Scientist: The target is PTS lactose/cellobiose transporter subunit IIA from Holdemania: MTAEQLEEICFQIITYAGEARSCFIEALRHAKDADKTKARALLAEGNQHLIEAEKVHMQLIQREANDEPVEIKMILMHAEDLMMSADTIHILIEELIPLL

The starting nanobody, numbered sequentially along its chain, is: EVQLVESGGRLVRTGGSLRLSCAASGYLGNARLMGWFRQAPGKEREVVAAIYWSGGNTWYADSVKGRFTISRDNAKNTVYLQMNSLKPEDTAVYYCARSELKPLGPDSVELKLYWGQGTQVTVSS

Here is the predicted structure of the unmutated complex.
């Protein structure tokens, strides 16, 4: 895998994870306005974006499983941290919505 | 620091079922993903199924979708692979692994997999 291909994978992860996080935050806003139907639709949409990020991320996992070097750059750290941020926000919003 | 121990591999007939277990001895809170991988003789190791640890989303290789199910039991620190409708092509050593980002320096990281010992699954005609 070229450095350019790795960078593109990381940007895809960042994009999908960012979209997921935005959906989860917007879901909370609708839940605060008592529109839990829209809130749950946004949770589902956000999770679909997160699933896409995870599909792309699996390409990096497959490469590591075969000892193919993954170039170590700040963008990889950012991509994985943004996925974890989206994951954490997803869990928090799921727990918060029933309490509103 | 975390050890992974697979169990459950054996000889089964085509169409049969088998459940693999992967017990972790240690704290998994830093794991990004737990997964099952397999390697047949002369082949590359391939990811079969994975579970993203904090969110619980799952991923499956196309070759096993609808036949295999990954699951976890957080109380037992254990990941399972339920394998149904087994085919001779599923014959391989199955490995459990977990992923982490491992720091290498102030601005560098490595995507790292930590492996169990493997368990042999053989599917006869």
């Amino acid at each position: 895998m070229t450095a350019e291909q790795l960078e593109e994978i990381c940007f895809q992860i960042i994009t999908y994870a960012g979209e997921a996080r935005s959906c989860f935050i917007e879901a909370l806003r609708h839940a605060k306005d008592a529109d839990k139907t829209k809130a749950r639709a946004l949770l589902a949409e956000g999770n679909q974006h997160l699933i896409e990020a995870e599909k792309v991320h699996m390409q990096l996992i497959q490469r590591e499983a075969n000892d193919e070097p993954v170039e170590i750059k700040m963008i990889l750290m950012h991509a994985e941290d943004l996925m974890m941020s989206a994951d954490t926000i997803h869990i928090l919003i799921e727990e918060l919505i029933p309490l509103l | 620091e975390v050890q992974l121990v697979e169990s459950g591999g054996r000889l089964v007939r085509t169409g049969g079922s088998l459940r693999l277990s992967c017990a972790a001895s240690g704290y998994l809170g830093n794991a990004r993903l737990m997964g099952w991988f397999r390697q047949a003789p002369g082949k590359e190791r391939e990811v079969v199924a994975a579970i993203y640890w904090s969110g619980g989303n799952t991923w499956y290789a196309d070759s096993v979708k609808g036949r295999f199910t990954i699951s976890r039991d957080n109380a037992k620190n254990t990941v399972y692979l339920q394998m149904n409708s087994l085919k001779p092509e599923d014959t391989a050593v199955y490995y459990c692994a977990r992923s982490e980002l491992k720091p290498l320096g102030p601005d560098s990281v490595e995507l790292k997999l930590y492996w169990g010992q493997g368990t042999q699954v053989t599917v006869s005609s």

Colleague: Nothing here is measured; the structures and binding effects are all computational predictions.

Scientist: Sort V109F, in the binder's CDR3, into one of three bins: stronger binder, weaker binder, or no change.

Colleague: No real change is predicted. Val109 rests against target Met77. Phenylalanine keeps that contact, reaches target Met74 and forms a backbone hydrogen bond with target Ile72. The added contacts bring no clear benefit, so the parent sequence stays.

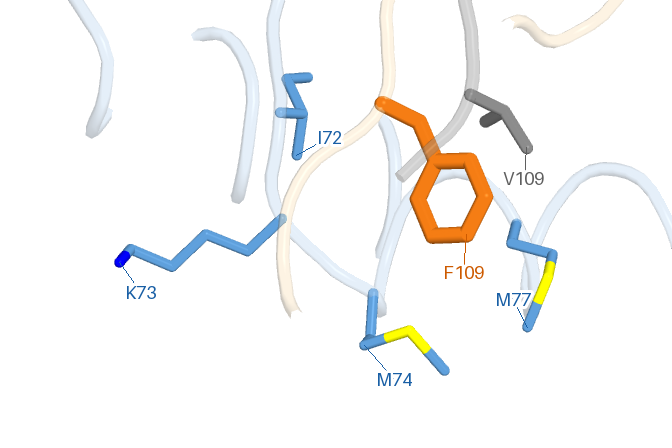
V109F, with the old side chain gray, the new one orange, and target Ile72, Met74 and Met77 blue. Here and below, any dashes link polar atoms that lie close in one sampled model; only those that persist from model to model count as bonds in the text.

Scientist: Estimate whether W59V, in CDR2, improves, impairs, or maintains binding.

Colleague: It likely impairs it. Both side chains touch target Met58, and valine also meets Glu54, but binder Val47 stops packing against target Gln62. A small branched residue may cover the methionine less well than a broad ring does. Trp59 stays.

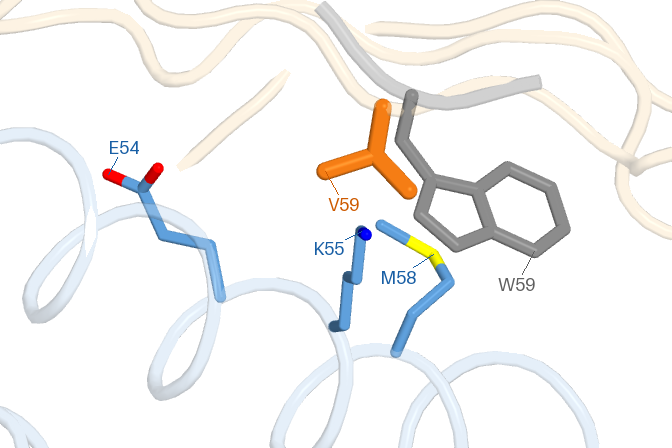
W59V beside target Glu54, Lys55 and Met58.

Scientist: Tell me what L113E, in CDR3, does to affinity for the target.

Colleague: It lowers predicted affinity. Leu113 lies against target Glu64 and Ala65. The variant cannot be placed reliably, so its contacts are unknown, though an acid next to Glu64 could be repelled. The leucine stays.

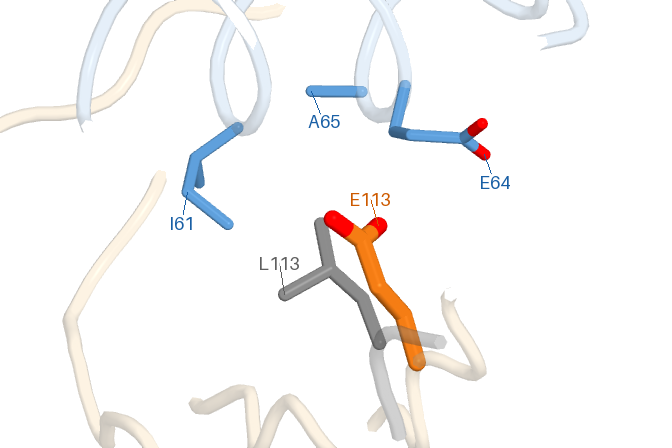
L113E with target Ile61, Glu64 and Ala65.

Scientist: Rate N57D/L111V, in CDR2 and CDR3, as positive, negative, or null for affinity.

Colleague: Null, most likely. Asn57 hydrogen-bonds to target Asn47 and Glu54. Aspartate bonds instead to target His90 and, through its backbone, Asp87, but puts negative charge near Glu54 and Asp87. Binder position 111 trades target Leu60 and Ile61 for Leu76 and Glu80. Gains and losses may cancel, and neither mutation is kept.

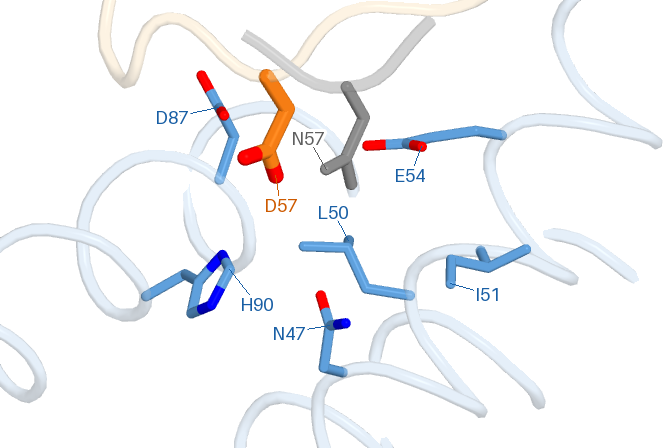
N57D among target Asn47, Glu54, Asp87 and His90.

Scientist: Would you be able to tell me whether L33G/W59F, in CDR1 and CDR2, damages the interface?

Colleague: Yes, binding is predicted to suffer. Leu33 grazes target Met58 and Ile61, while glycine makes no lasting contact. Phe59 still meets Met58, but binder Ala50 no longer does. Thinner hydrophobic cover there is a plausible cause, though this step cannot separate the mutations. Both are dropped.

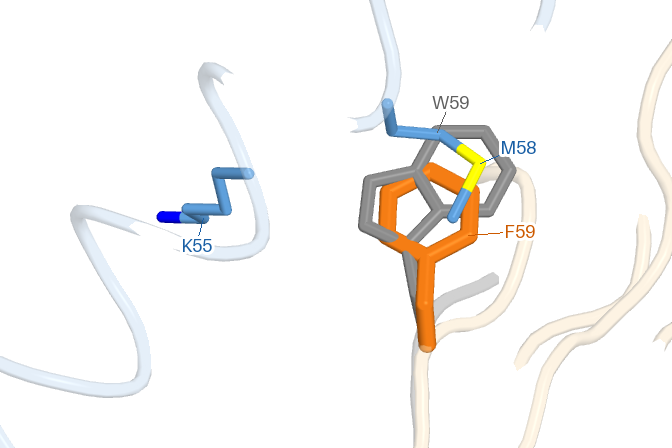
W59F next to target Lys55 and Met58.

Scientist: Which bin does S99I/E110Y, both in CDR3, fall into: stronger, weaker, or no change?

Colleague: No appreciable change, as modelled. Ile99 settles against target Ile61, which serine only brushes. Tyr110 removes a negative charge near target Glu64 but hardly reaches Ile72. Binder Arg32 also loses its salt bridge to target Asp81, perhaps offsetting any gain. The parent sequence stands.

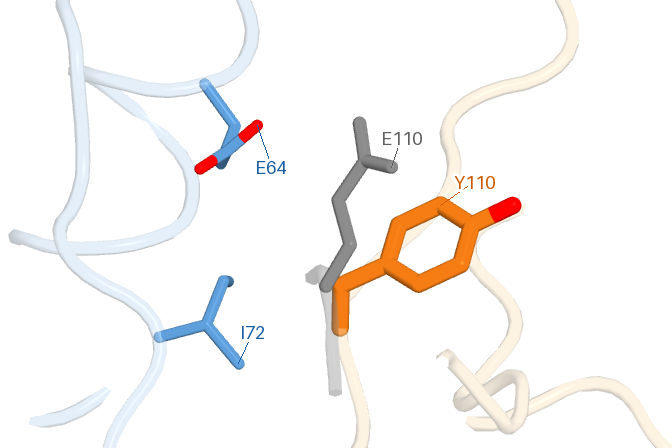
E110Y with target Glu64 and Ile72.

Scientist: Does N57G/S108T, in CDR2 and CDR3, improve, impair, or maintain binding?

Colleague: It is expected to improve it. Glycine gives up the asparagine's hydrogen bonds to target Asn47 and Glu54 and bonds through its backbone to Asp87. Thr108 skims target Ile72, Lys73 and Met74, where serine skims only Ile72. Glycine's flexibility may help CDR2 settle, but neither mutation can be credited alone. Both enter the parent sequence.

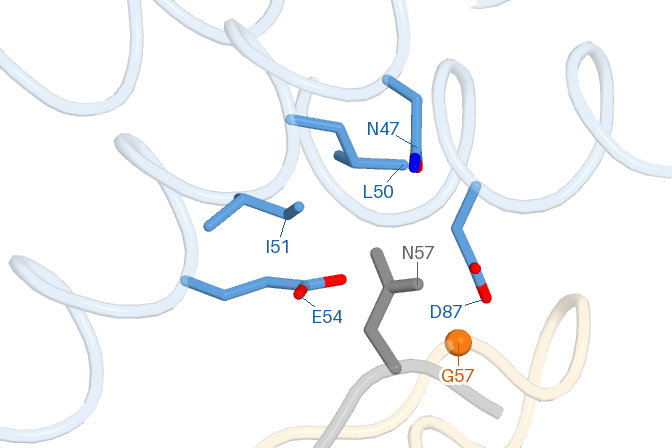
N57G near target Asn47, Glu54 and Asp87.

Scientist: What does E110R, in CDR3, do to affinity?

Colleague: It raises computed affinity. Glu110 sits close to target Glu64, acid against acid. Arginine turns that into a salt bridge and also lies along target Pro69 and Glu71. Since the earlier pair containing Tyr110 changes little, supplying an opposite charge may matter more than merely removing the acid. Arg110 is carried forward.

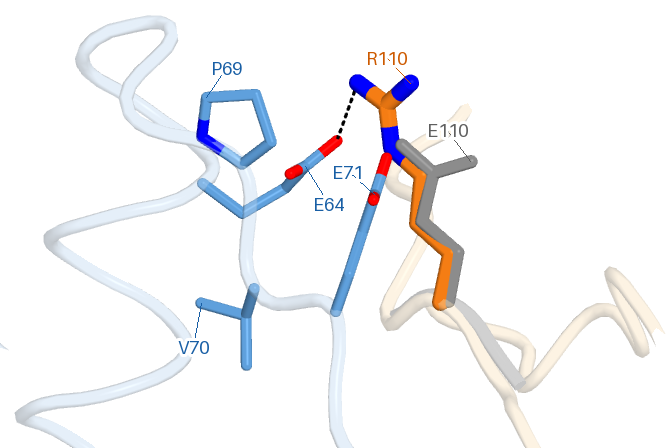
E110R beside target Glu64, Pro69 and Glu71.

Scientist: Is G55R/L113M, in CDR2 and CDR3, positive, negative, or null?

Colleague: Negative, by prediction. Arg55 forms salt bridges with target Glu54 and Asp87 but loses glycine's backbone hydrogen bond to Asp87. Met113 keeps target Glu64 and exchanges Ala65 for Ile61. Meanwhile binder Arg32 gives up its bridge to target Asp81 for one to Asp87. The new pairings may not repay the disturbance, and neither mutation is kept.

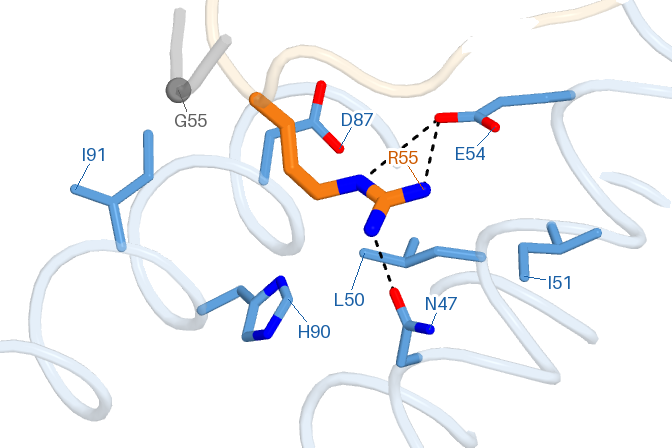
G55R among target Asn47, Leu50, Glu54, Asp87 and His90.

Scientist: Does Y52T/S99D, in CDR2 and CDR3, damage the interface?

Colleague: Yes, predicted binding suffers badly. Tyr52 nestles against target Glu54, His57, Met58 and Met83 and hydrogen-bonds to His57. Threonine offers only a hydrogen bond to target Asp87. Asp99 meets target Ile61 but brings its charge near Glu80. Both the missing ring and the repulsion could contribute, and the parent sequence stays.

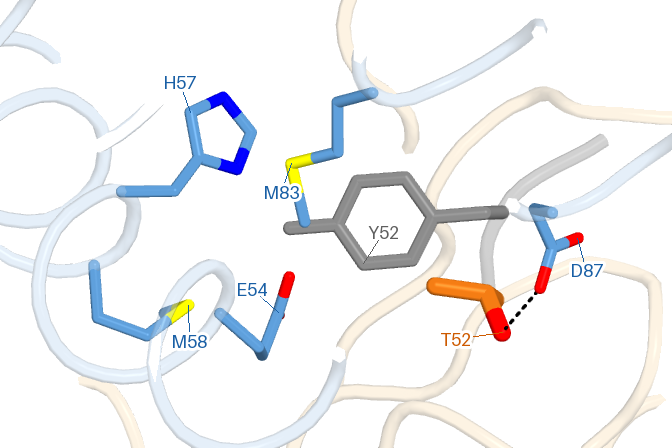
Y52T with target Glu54, His57, Met58, Met83 and Asp87.

Scientist: Sort G57R, in CDR2: stronger binder, weaker binder, or no change.

Colleague: A stronger binder is predicted. Arginine keeps glycine's backbone bond to target Asp87 and adds a salt bridge to Glu54, hydrogen bonds to Asn47 and His90, and contact with Leu50. A long, positive side chain seems to suit this acidic patch, and nothing is lost elsewhere. Arg57 joins the parent sequence.

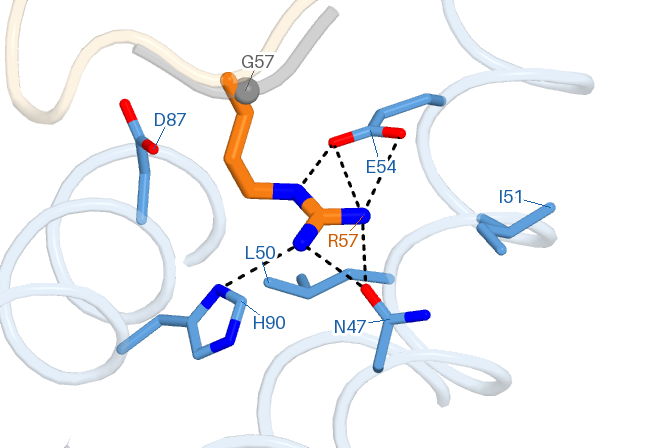
G57R among target Asn47, Leu50, Glu54, Asp87 and His90.

Scientist: Estimate whether A31V/R110E, in CDR1 and CDR3, improves, impairs, or maintains binding.

Colleague: It likely impairs it. Either residue at binder position 31 only grazes target Met84. Glu110 loses arginine's salt bridge and faces target Glu64 and Glu71 with a like charge, although binder Lys112 now pairs with Glu64. Given the E110R step, the charge reversal is the probable cause. Neither mutation is kept.

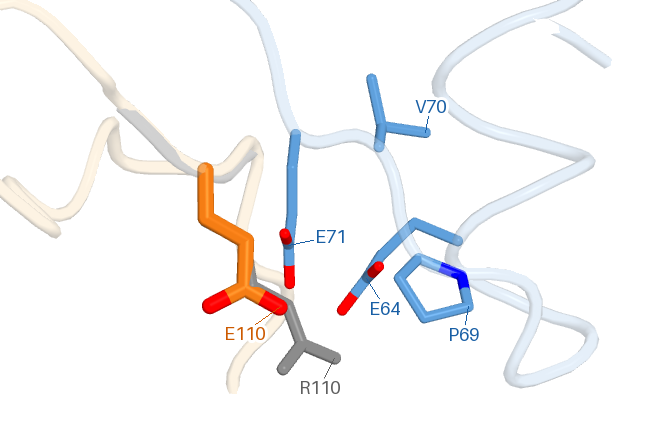
R110E beside target Glu64, Pro69 and Glu71.

Scientist: Tell me what L101H/L113K, both in CDR3, does to affinity.

Colleague: It lowers modelled affinity. Leu101 sits against target Leu76, Met77 and Glu80, whereas histidine finds no stable partner. Lys113 gains a salt bridge to target Glu64 but loses leucine's packing there and at Ala65. The binder shifts, and its Arg32 loses the bridges to target Glu80 and Asp81. Nonpolar contact may help seat this loop, and both leucines stay.

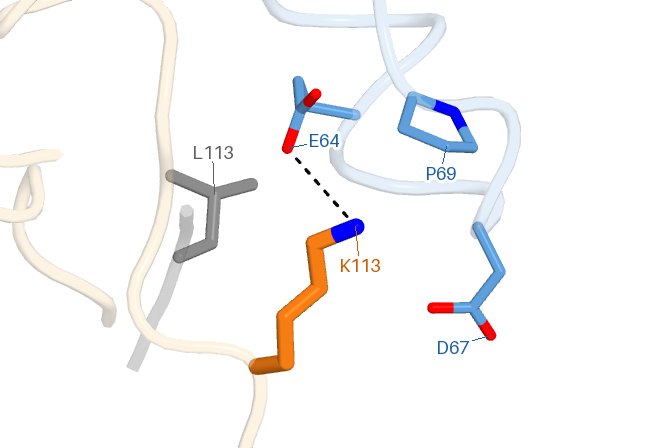
L113K near target Glu64, Asp67 and Pro69, with the old binder overlaid on the new pose.

Scientist: Rate R57Y, in CDR2, as positive, negative, or null.

Colleague: Strongly negative, the predictions say. Tyrosine lies along target Ile51, Glu54, Lys55 and Met58, abandoning arginine's salt bridge to Glu54 and its bonds to Asn47, Asp87 and His90. Ring packing appears to be a poor substitute for that polar network. Arg57 stays.

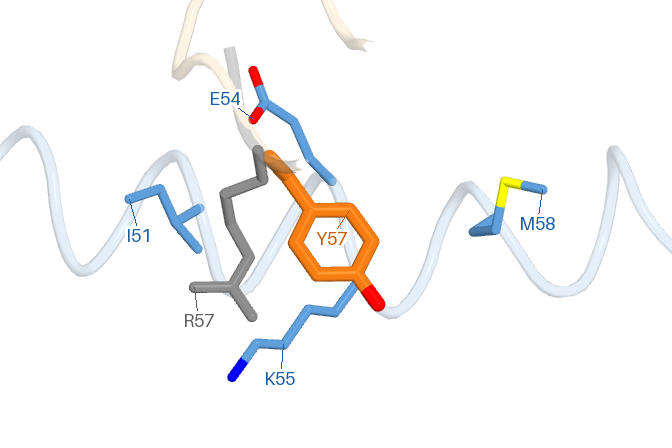
R57Y with target Ile51, Glu54, Lys55 and Met58, the old binder overlaid on the new pose.

Scientist: Can you tell me whether Y52R, also in CDR2, damages the interface?

Colleague: Yes, binding is expected to suffer greatly. Arginine keeps a hydrogen bond to target His57 and gains a salt bridge with Glu54, but tyrosine's packing, including that against target Met58 and Met83, disappears. Binder Ser54 also loses its hold on target Met84. This single mutation suggests that the site needs the ring more than a charge, and Tyr52 stays.

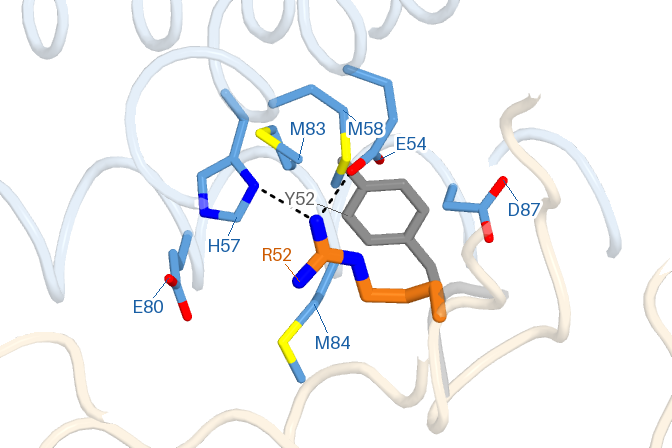
Y52R among target Glu54, His57, Met58, Met83 and Met84.

Scientist: Which bin for G55N, in CDR2: stronger, weaker, or no change?

Colleague: Much weaker, as computed. Asparagine hydrogen-bonds to target Thr88 and the Met84 backbone and touches Ile91, but glycine's backbone bond to target Asp87 is gone, as is the contact between binder Ala50 and target Met58. The step containing G55R loses both too, so this turn may accommodate a side chain poorly. Gly55 stays.

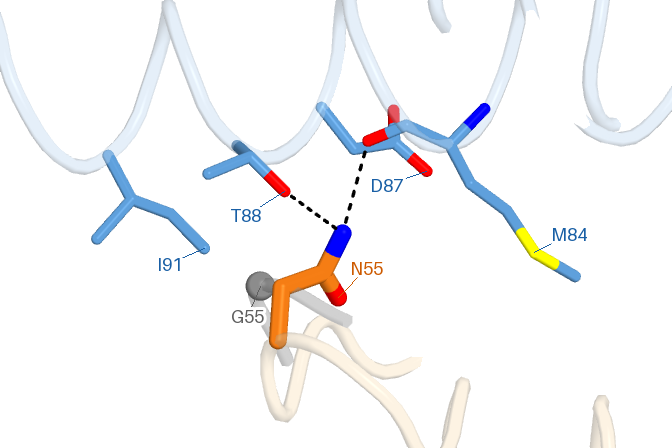
G55N beside target Met84, Asp87, Thr88 and Ile91.

Scientist: Does Y52T/L111R, in CDR2 and CDR3, improve, impair, or maintain binding?

Colleague: It is predicted to impair it severely. Thr52 replaces tyrosine's contacts with nothing lasting. Leu111 touches target Leu60, Ile61, Glu64 and Val70 and pairs backbones with Val70. Arginine bridges to target Glu64 and Glu80 instead, while binder Arg32 loses its bridges to target Glu80 and Asp81. Lost hydrophobic packing at either position could be responsible. Neither mutation is kept.

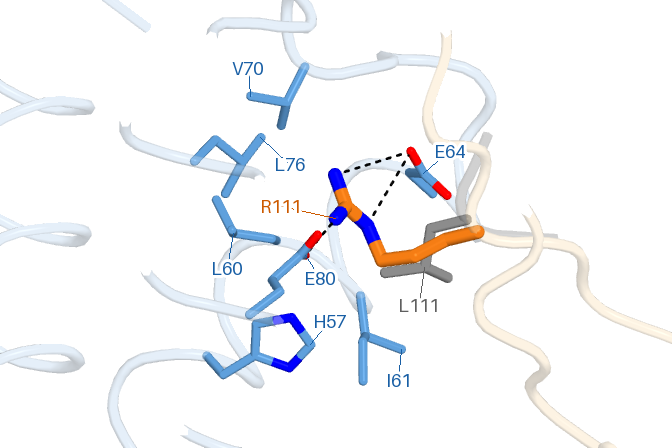
L111R among target Leu60, Ile61, Glu64, Val70 and Glu80, with the old binder overlaid on the new pose.

Scientist: Which design ranks best overall?

Colleague: The one carrying N57R/S108T/E110R, which has a confidently modelled interface and is predicted to bind far better than the start: EVQLVESGGRLVRTGGSLRLSCAASGYLGNARLMGWFRQAPGKEREVVAAIYWSGGRTWYADSVKGRFTISRDNAKNTVYLQMNSLKPEDTAVYYCARSELKPLGPDTVRLKLYWGQGTQVTVSS

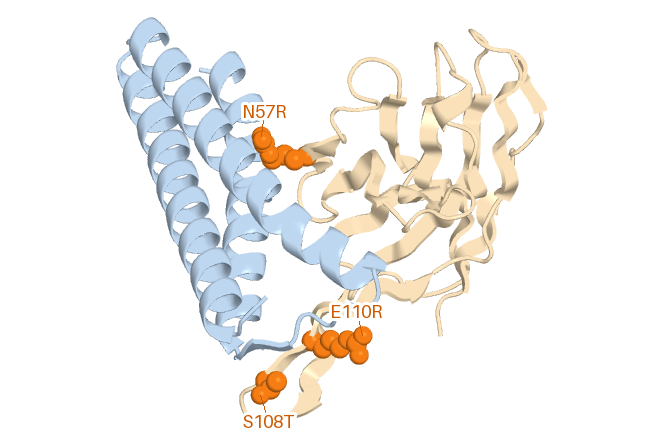
The whole final complex, with the target pale blue, the binder pale orange and the side chains that differ from the start as orange spheres.

Scientist: What does this target want from a binder?

Colleague: The predictions favor a hydrophobic center with positive charges at particular points around it. Aromatic binder residues Tyr52 and Trp59 cover target Met58, and framework Phe37 and Trp115 meet target Ala65. Binder Leu101, Leu111 and Leu113 lie against the target helices, while the CDR3 backbone pairs with target Val70, Ile72 and Met74.

Arginine is favored at binder position 57, facing target Glu54, and at 110, facing target Glu64. Binder Arg32 pairs with target Glu80 and Asp81, and glycine at binder position 55 preserves a backbone bond to target Asp87.

The predictions argue against acids at binder positions 110 and 113, a side chain at 55, and trading the central rings or leucines for small or charged residues. New salt bridges appear to help when the existing packing and backbone bonds survive alongside them.